# Side-chain changes at the interface of a nanobody and a ParE-like toxin domain

The target was a bacterial ParE-like toxin domain-containing protein, with the sequence: MNSQALPQFWRLYRALPKEIRLRVAKSYRIWRDEPHSPGLRFKRVGNRRPVYSVRVTDDYRVLGLLETDTIHWFWVGPHDEYERILRSL

The starting binder was a nanobody (VHH), numbered here sequentially along its chain: EVQLLESGGGLVQPGGSLRLSCAASGRTSSIYYMGWFRQAPGKGREFVATIYWSSGTTYYGDSVKGRFTISRDNSKNTAYLQMNSLRAEDTAVYYCAADTLGLDLAPLKSAYAYWGQGTQVTVSS

A model of the two together, with the target as the first chain:
Amino acid sequence: MNSQALPQFWRLYRALPKEIRLRVAKSYRIWRDEPHSPGLRFKRVGNRRPVYSVRVTDDYRVLGLLETDTIHWFWVGPHDEYERILRSL
Amino acid sequence: EVQLLESGGGLVQPGGSLRLSCAASGRTSSIYYMGWFRQAPGKGREFVATIYWSSGTTYYGDSVKGRFTISRDNSKNTAYLQMNSLRAEDTAVYYCAADTLGLDLAPLKSAYAYWGQGTQVTVSS
């Protein structure tokens, strides 16, 4: 499974606390090699659209949209914002 | 729920022009992007153009940039695709699509939750 990050993702990523940015980078390396690693909780969360989530920490999530064989990472942020986004998926 | 209705397709000669319309109804206040994709026989759906509803900011696929113009009329909840300098390779079914997420995912067809029935554009050589 391939991936790329959209410009919006990078803007959000750069706004994260440094500790969280490092955890996101670690989560990506694990995902690249083992996307089904249990700690990632990589799963579909979108009902109408193929949106997937990754757990970075208890308080931070990443979202990606599957198109063809590529995940497009479009969002990263706090869990409570993630919950709001899920309600519109 | 959002419903989309395309119109304006047809047969046109190379070098000609055509204008497509897409009227939105239902929960139109939830629309962030409205755009166009096209599908030629035997191919997947290709991004054509999209417009961010509130600001009017537009995005175009490389193959149509400079020839096609997307616009909107907020009062009619309608998007338009003006297609100029048409070529044989523009022959396709054109689909209107609406995005209700409001995230910067504009060229990705999987981001769009609502789709019209499609309108055929044929450019005869």

The target site comprised helical residues (Gln8, Arg11, Ile85, Ser88), strand residues (Gln4, Leu65, Leu66, Glu67, His72, Phe74) and loop residues (Leu6, Arg48, Arg49, Pro50, Leu89). All changes lay in the binder's third complementarity-determining region (CDR3), and each variant was built from and compared with the baseline, the best design up to that point. The structures and binding effects described here are computed predictions, not experimental findings.

## Binder positions 109 and 110

Changing serine 110 to tyrosine lowered the predicted affinity. Neither the starting design nor this variant could be placed reliably on the target, so no contacts could explain the difference. The starting design remained the baseline.

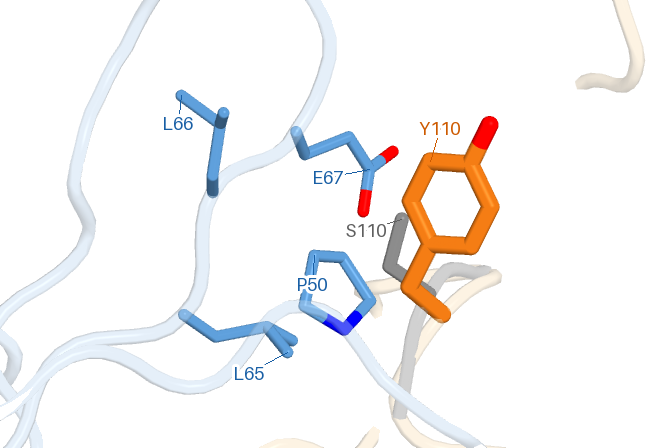
Serine 110 to tyrosine near target Pro50, Leu65, Leu66 and Glu67, with the old side chain in gray, the new in orange and target residues in blue. Dashes in these pictures mark polar contacts in a single prediction; a bond that most other predictions lack is treated as absent in the text.

Evaluation of lysine 109 to tryptophan suggested better binding, and this variant became the baseline. The complex now had a well-defined pose, in which Trp109 lay against target Glu67 and hydrogen-bonded to it through the binder backbone. Lysine might seem the natural partner for a glutamate, but a flat ring may have settled better against it than a flexible, charged chain.

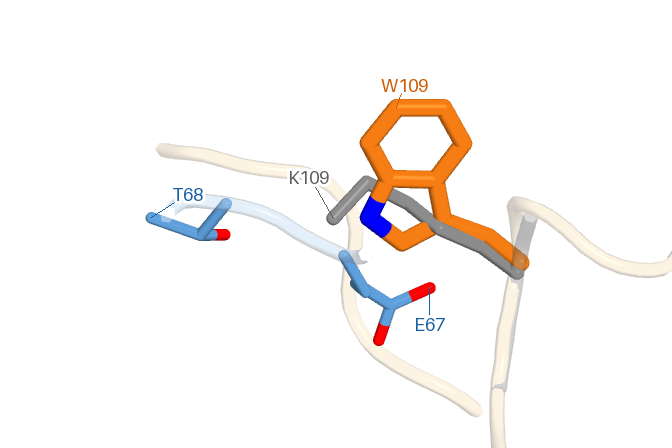
Lysine 109 to tryptophan, with target Glu67 and Thr68.

## The CDR3 loop along the target's strands and loops

Once leucine 101 to asparagine, leucine 108 to methionine and tyrosine 112 to asparagine were introduced together, the modelled interaction weakened greatly. In the baseline, Leu101 rested on target Arg49 and Leu89, Leu108 covered target Leu65, Glu67 and His72, and Tyr112 only grazed target Arg49. The variant had no dependable pose. Disturbed nonpolar packing was a plausible cause, although the changes could not be separated.

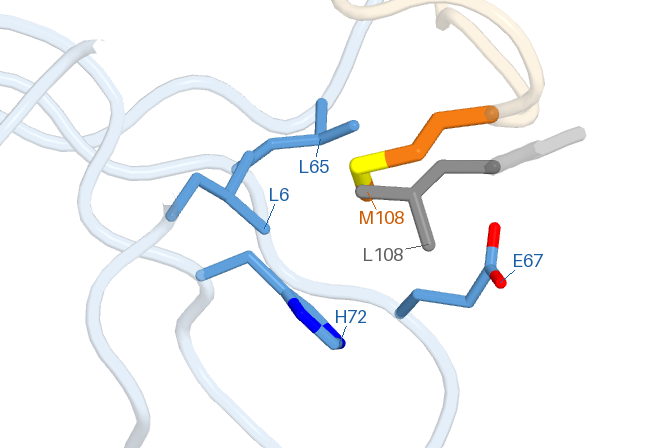
Leucine 108 to methionine, overlaid on the baseline pose, with target Leu6, Leu65, Glu67 and His72.

The combination of leucine 101 to lysine, leucine 105 to serine and tyrosine 112 to histidine sharply lowered the predicted affinity and left the binding mode unresolved. Leu105 had packed against target Phe74, a contact that a small, polar serine would poorly replace. Lysine at 101 would also bring a positive charge near target Arg49. Any of the changes could have contributed.

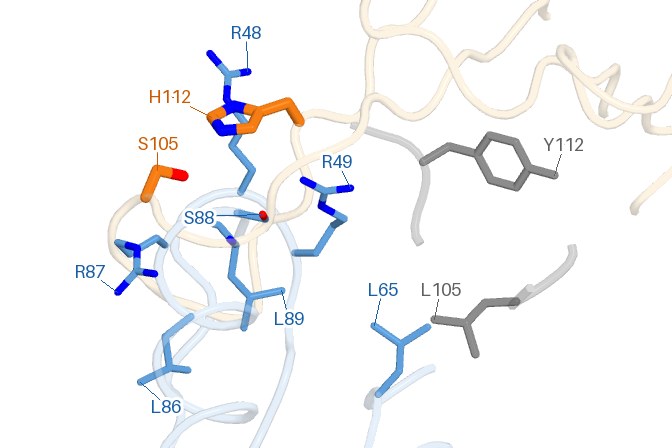
Leucine 105 to serine and tyrosine 112 to histidine, overlaid on the baseline pose, with target residues including Arg48, Arg49, Leu65 and Leu89.

Assessing tryptophan 109 to lysine, serine 110 to glycine and alanine 111 to leucine together suggested much poorer binding, with no reliable pose. Besides undoing the earlier gain at 109, the variant removed the hydroxyl of Ser110. That serine had nestled among target Pro50, Leu65 and Glu67, hydrogen-bonding to the Leu66 backbone and, through both side chain and backbone, to Glu67. Ala111 had only brushed target Arg49 and Leu65. The individual effects remained unknown.

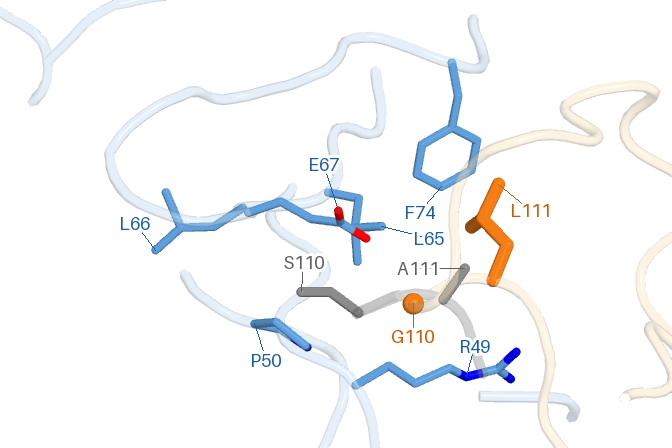
Serine 110 to glycine and alanine 111 to leucine, with target residues including Arg49, Pro50, Leu65, Leu66 and Glu67.

When serine 110 to leucine was introduced alone, the computed interaction became far weaker and the pose uncertain. Leucine is bulkier than serine and cannot form the side-chain hydrogen bonds to target Leu66 and Glu67. The position therefore appeared to require a small polar group, consistent with the tyrosine and glycine variants.

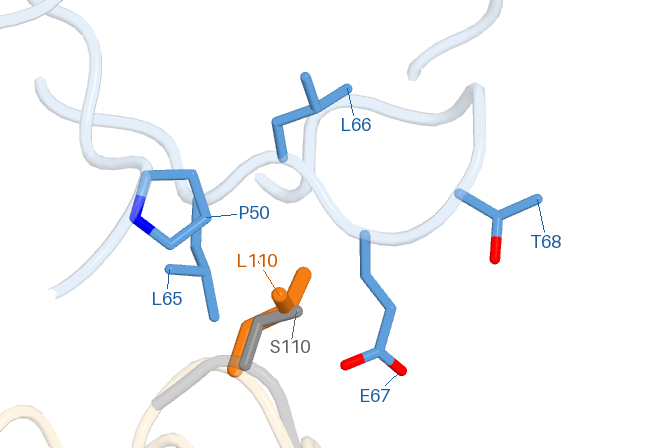
Serine 110 to leucine, overlaid on the baseline pose, with target Pro50, Leu65, Leu66, Glu67 and Thr68.

Changing leucine 101 to glycine greatly reduced the predicted affinity, and the binder no longer docked convincingly. This isolated a position previously altered only in combination. Glycine offers nothing to pack against target Arg49 and Leu89, and it makes the backbone more flexible, so Leu101 probably served as a hydrophobic anchor for the loop.

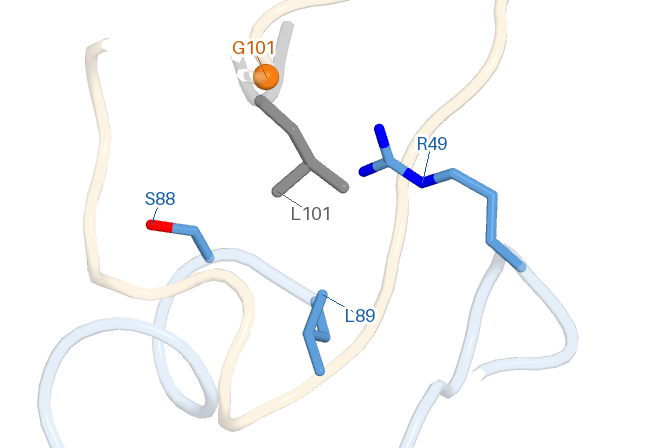
Leucine 101 to glycine, overlaid on the baseline pose, with target Arg49, Ser88 and Leu89.

Evaluation of alanine 113 to isoleucine suggested much better binding, and the change was carried into the baseline. Alanine had reached only target Arg49, whereas isoleucine lay against both Arg48 and Arg49, while binder Tyr114 ceased to pack on Arg48. Arginine has a hydrocarbon stem beneath its charged tip, and the larger nonpolar side chain probably covered these stems more fully.

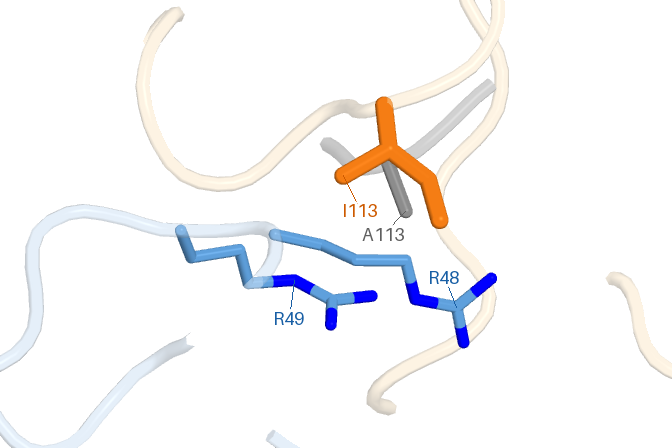
Alanine 113 to isoleucine, with target Arg48 and Arg49.

Once glycine 102 to asparagine, leucine 108 to tyrosine and tryptophan 109 to proline were introduced, the modelled interaction strengthened, and all were kept in the new baseline. Tyr108 retained the leucine's contacts with target Leu65, Glu67 and His72 and extended to Leu6. Pro109 still lay against target Glu67, though without the backbone hydrogen bond, and position 102 made no persistent contact before or after. Nearby, binder Leu105 gained packing on target Leu65 as Ser110 lost it. Wider aromatic coverage and a stiffer loop may both have helped, but no change could be credited individually.

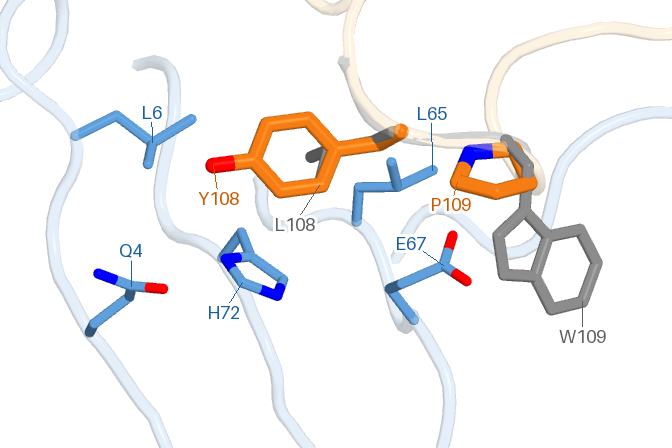
Leucine 108 to tyrosine and tryptophan 109 to proline, with target Gln4, Leu6, Leu65, Glu67 and His72.

## The CDR3 segment from 99 to 110

Together, aspartate 99 to serine, leucine 101 to valine and leucine 103 to proline markedly lowered the predicted affinity, leaving no trustworthy pose. Asp99 had formed a salt bridge with target Arg49, and Leu101 had rested on target Arg49, Ser88 and Leu89. Leu103 had packed on target Phe74, with its backbone hydrogen-bonded to Gln8. Serine lacks the charge, valine has less reach, and proline constrains the backbone and removes its amide hydrogen, so each was a possible cause.

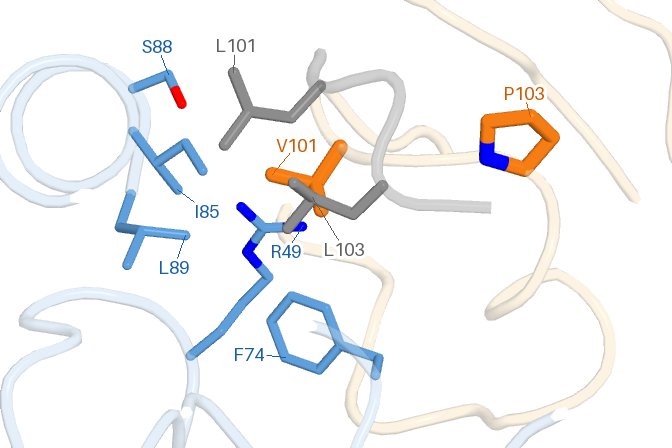
Leucine 101 to valine and leucine 103 to proline, with target Arg49, Phe74, Ile85, Ser88 and Leu89.

Assessment of proline 107 to glycine suggested poorer binding. Neither residue made lasting contact with the target, so the contacts did not explain the result. Proline may have helped to hold the loop in shape for its neighbors, Leu105 and Tyr108.

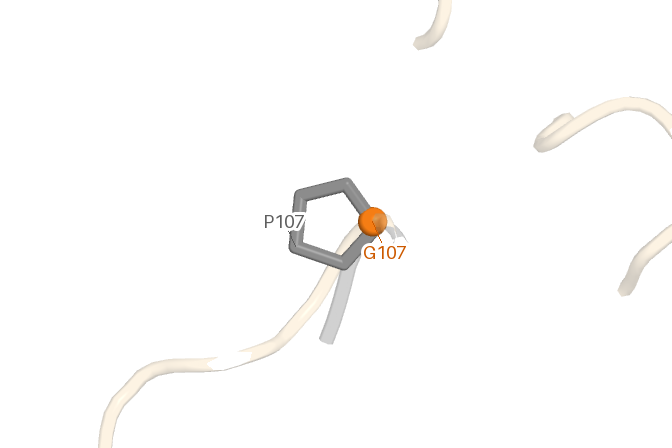
Proline 107 to glycine, with no target residue close enough to be drawn.

With serine 110 to valine introduced, the computed interaction weakened severely and the binder's placement became uncertain. Serine had touched target Pro50 and hydrogen-bonded to Leu66 and Glu67. Valine is only modestly larger, but it is branched and has no hydroxyl, which supported the inference that polarity mattered here as well as size.

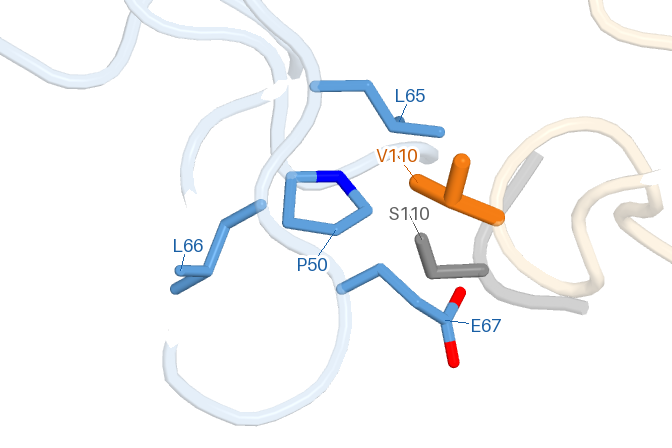
Serine 110 to valine, overlaid on the baseline pose, with target Pro50, Leu65, Leu66 and Glu67.

Changing tyrosine 108 to lysine caused a large fall in predicted affinity, and no clear pose emerged. The ring had spread over target Leu6, Leu65, Glu67 and His72. Although lysine could in principle pair with Glu67, this patch seemed to favor the broader, uncharged surface of leucine or tyrosine.

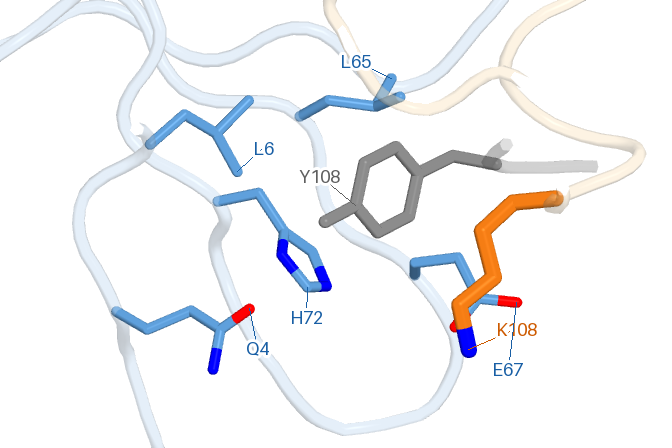
Tyrosine 108 to lysine, with target Gln4, Leu6, Leu65, Glu67 and His72.

## Binder positions 111 to 114 and the target's arginines

Evaluation of tyrosine 114 to arginine suggested essentially unchanged binding, and the baseline was retained. The tyrosine's hydrogen bond to target Arg48 disappeared, and the new arginine found no stable partner. Binder Glu1 lost its salt bridge to Arg48, while Asp99 and Thr100 lost their salt bridge and hydrogen bond, respectively, to Arg49. In exchange, the Asp99 backbone hydrogen-bonded to target Arg49, Leu101 reached target Phe74 and Asp104 packed on target Leu6. These gains may have offset the losses.

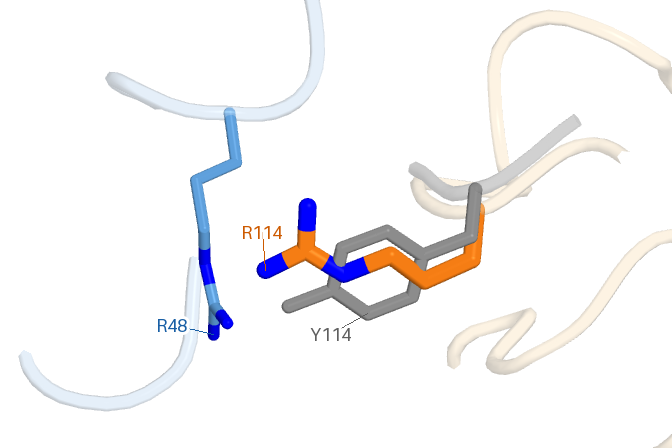
Tyrosine 114 to arginine, with target Arg48.

Once alanine 111 to proline was introduced, the modelled interaction became much weaker and the pose indeterminate. The alanine's marginal contacts with target Arg49 and Leu65 hardly accounted for so large an effect. Proline may instead have distorted the backbone beside Ser110 or crowded a tight space.

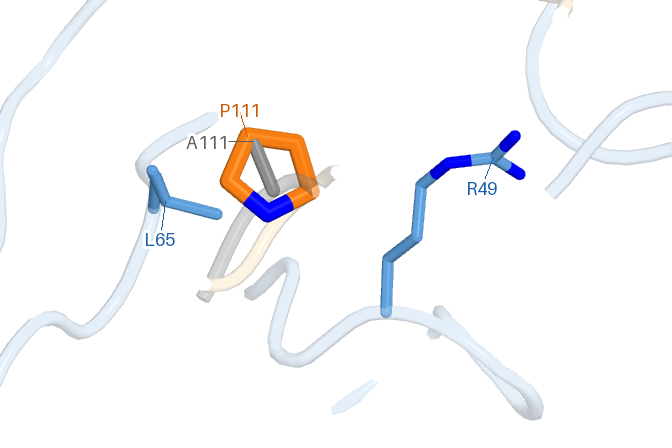
Alanine 111 to proline, with target Arg49 and Leu65.

Changing alanine 111 to aspartate strongly reduced the predicted affinity, again without a dependable pose. The nearby target Arg49 did not evidently compensate for placing a charge beside the nonpolar Leu65. Taken with the proline and leucine variants, this suggested that the position had little room for more than a methyl group.

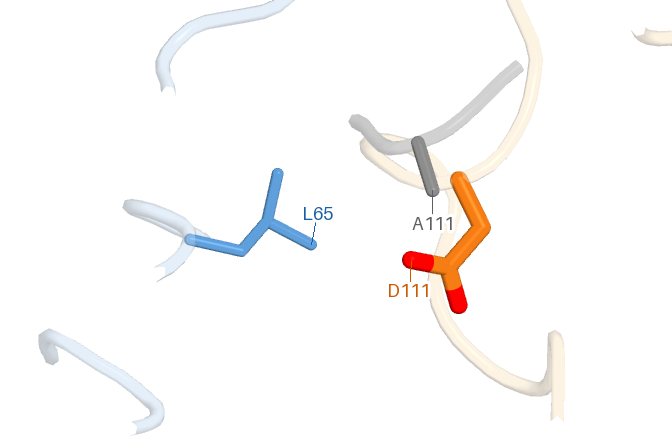
Alanine 111 to aspartate, overlaid on the baseline pose, with target Leu65.

Assessment of isoleucine 113 to aspartate suggested far poorer binding, and the complex could not be modelled with confidence. An acid beside target Arg48 and Arg49 looks complementary, but it sacrificed the isoleucine's nonpolar packing against both. Given the earlier gain over alanine, covering the arginines appeared more valuable here than matching their charge.

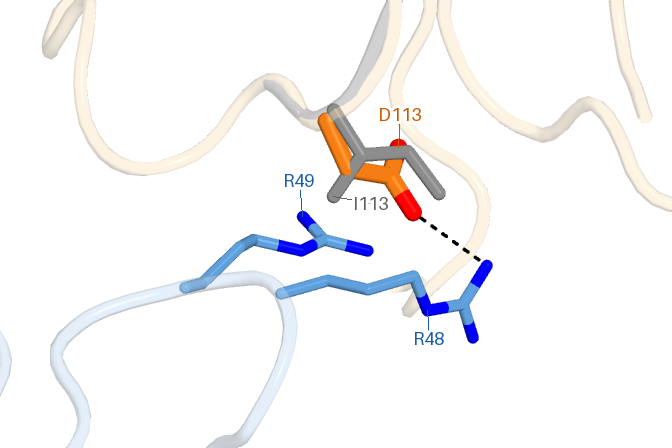
Isoleucine 113 to aspartate, with target Arg48 and Arg49.

## What the target favors in a binder

The best design carried Asn102, Tyr108, Pro109 and Ile113. It had a confidently modelled interface and was predicted to bind far better than the starting nanobody. Its sequence was: EVQLLESGGGLVQPGGSLRLSCAASGRTSSIYYMGWFRQAPGKGREFVATIYWSSGTTYYGDSVKGRFTISRDNSKNTAYLQMNSLRAEDTAVYYCAADTLNLDLAPYPSAYIYWGQGTQVTVSS

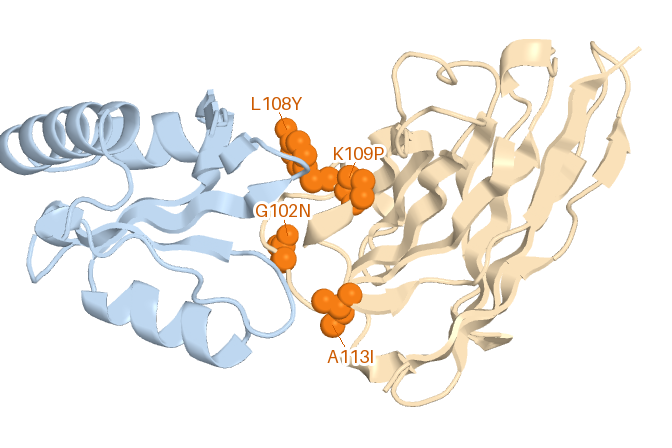
The whole final complex, with the target in pale blue, the binder in pale orange and the side chains that differ from the start as orange spheres.

The predictions favored nonpolar coverage of both the target's arginine-bearing loop and its strands. Against the former, they preferred isoleucine at binder position 113, on Arg48 and Arg49, and leucine at 101, spanning Arg49, Ser88 and Leu89. Against the latter, they favored a broad, uncharged side chain such as tyrosine at 108, and proline or tryptophan at 109 beside Glu67. Binder Leu103 and Leu105 covered target Phe74, although neither was tested alone.

The clearest polar preference was for serine at 110, hydrogen-bonded to target Leu66 and Glu67. The backbones of binder Leu103 and Asp104 also engaged target Gln8. The polar contacts of binder Glu1, Asp99, Thr100 and Tyr114 with the target's arginines seemed more exchangeable, since one variant rearranged them at no clear predicted cost.

The predictions disfavored bulky or nonpolar residues at 110, larger residues in place of Ala111, and glycine at 101 or 107. They also disfavored trading packing for charge at 108 or 113, even where an oppositely charged target residue lay close by.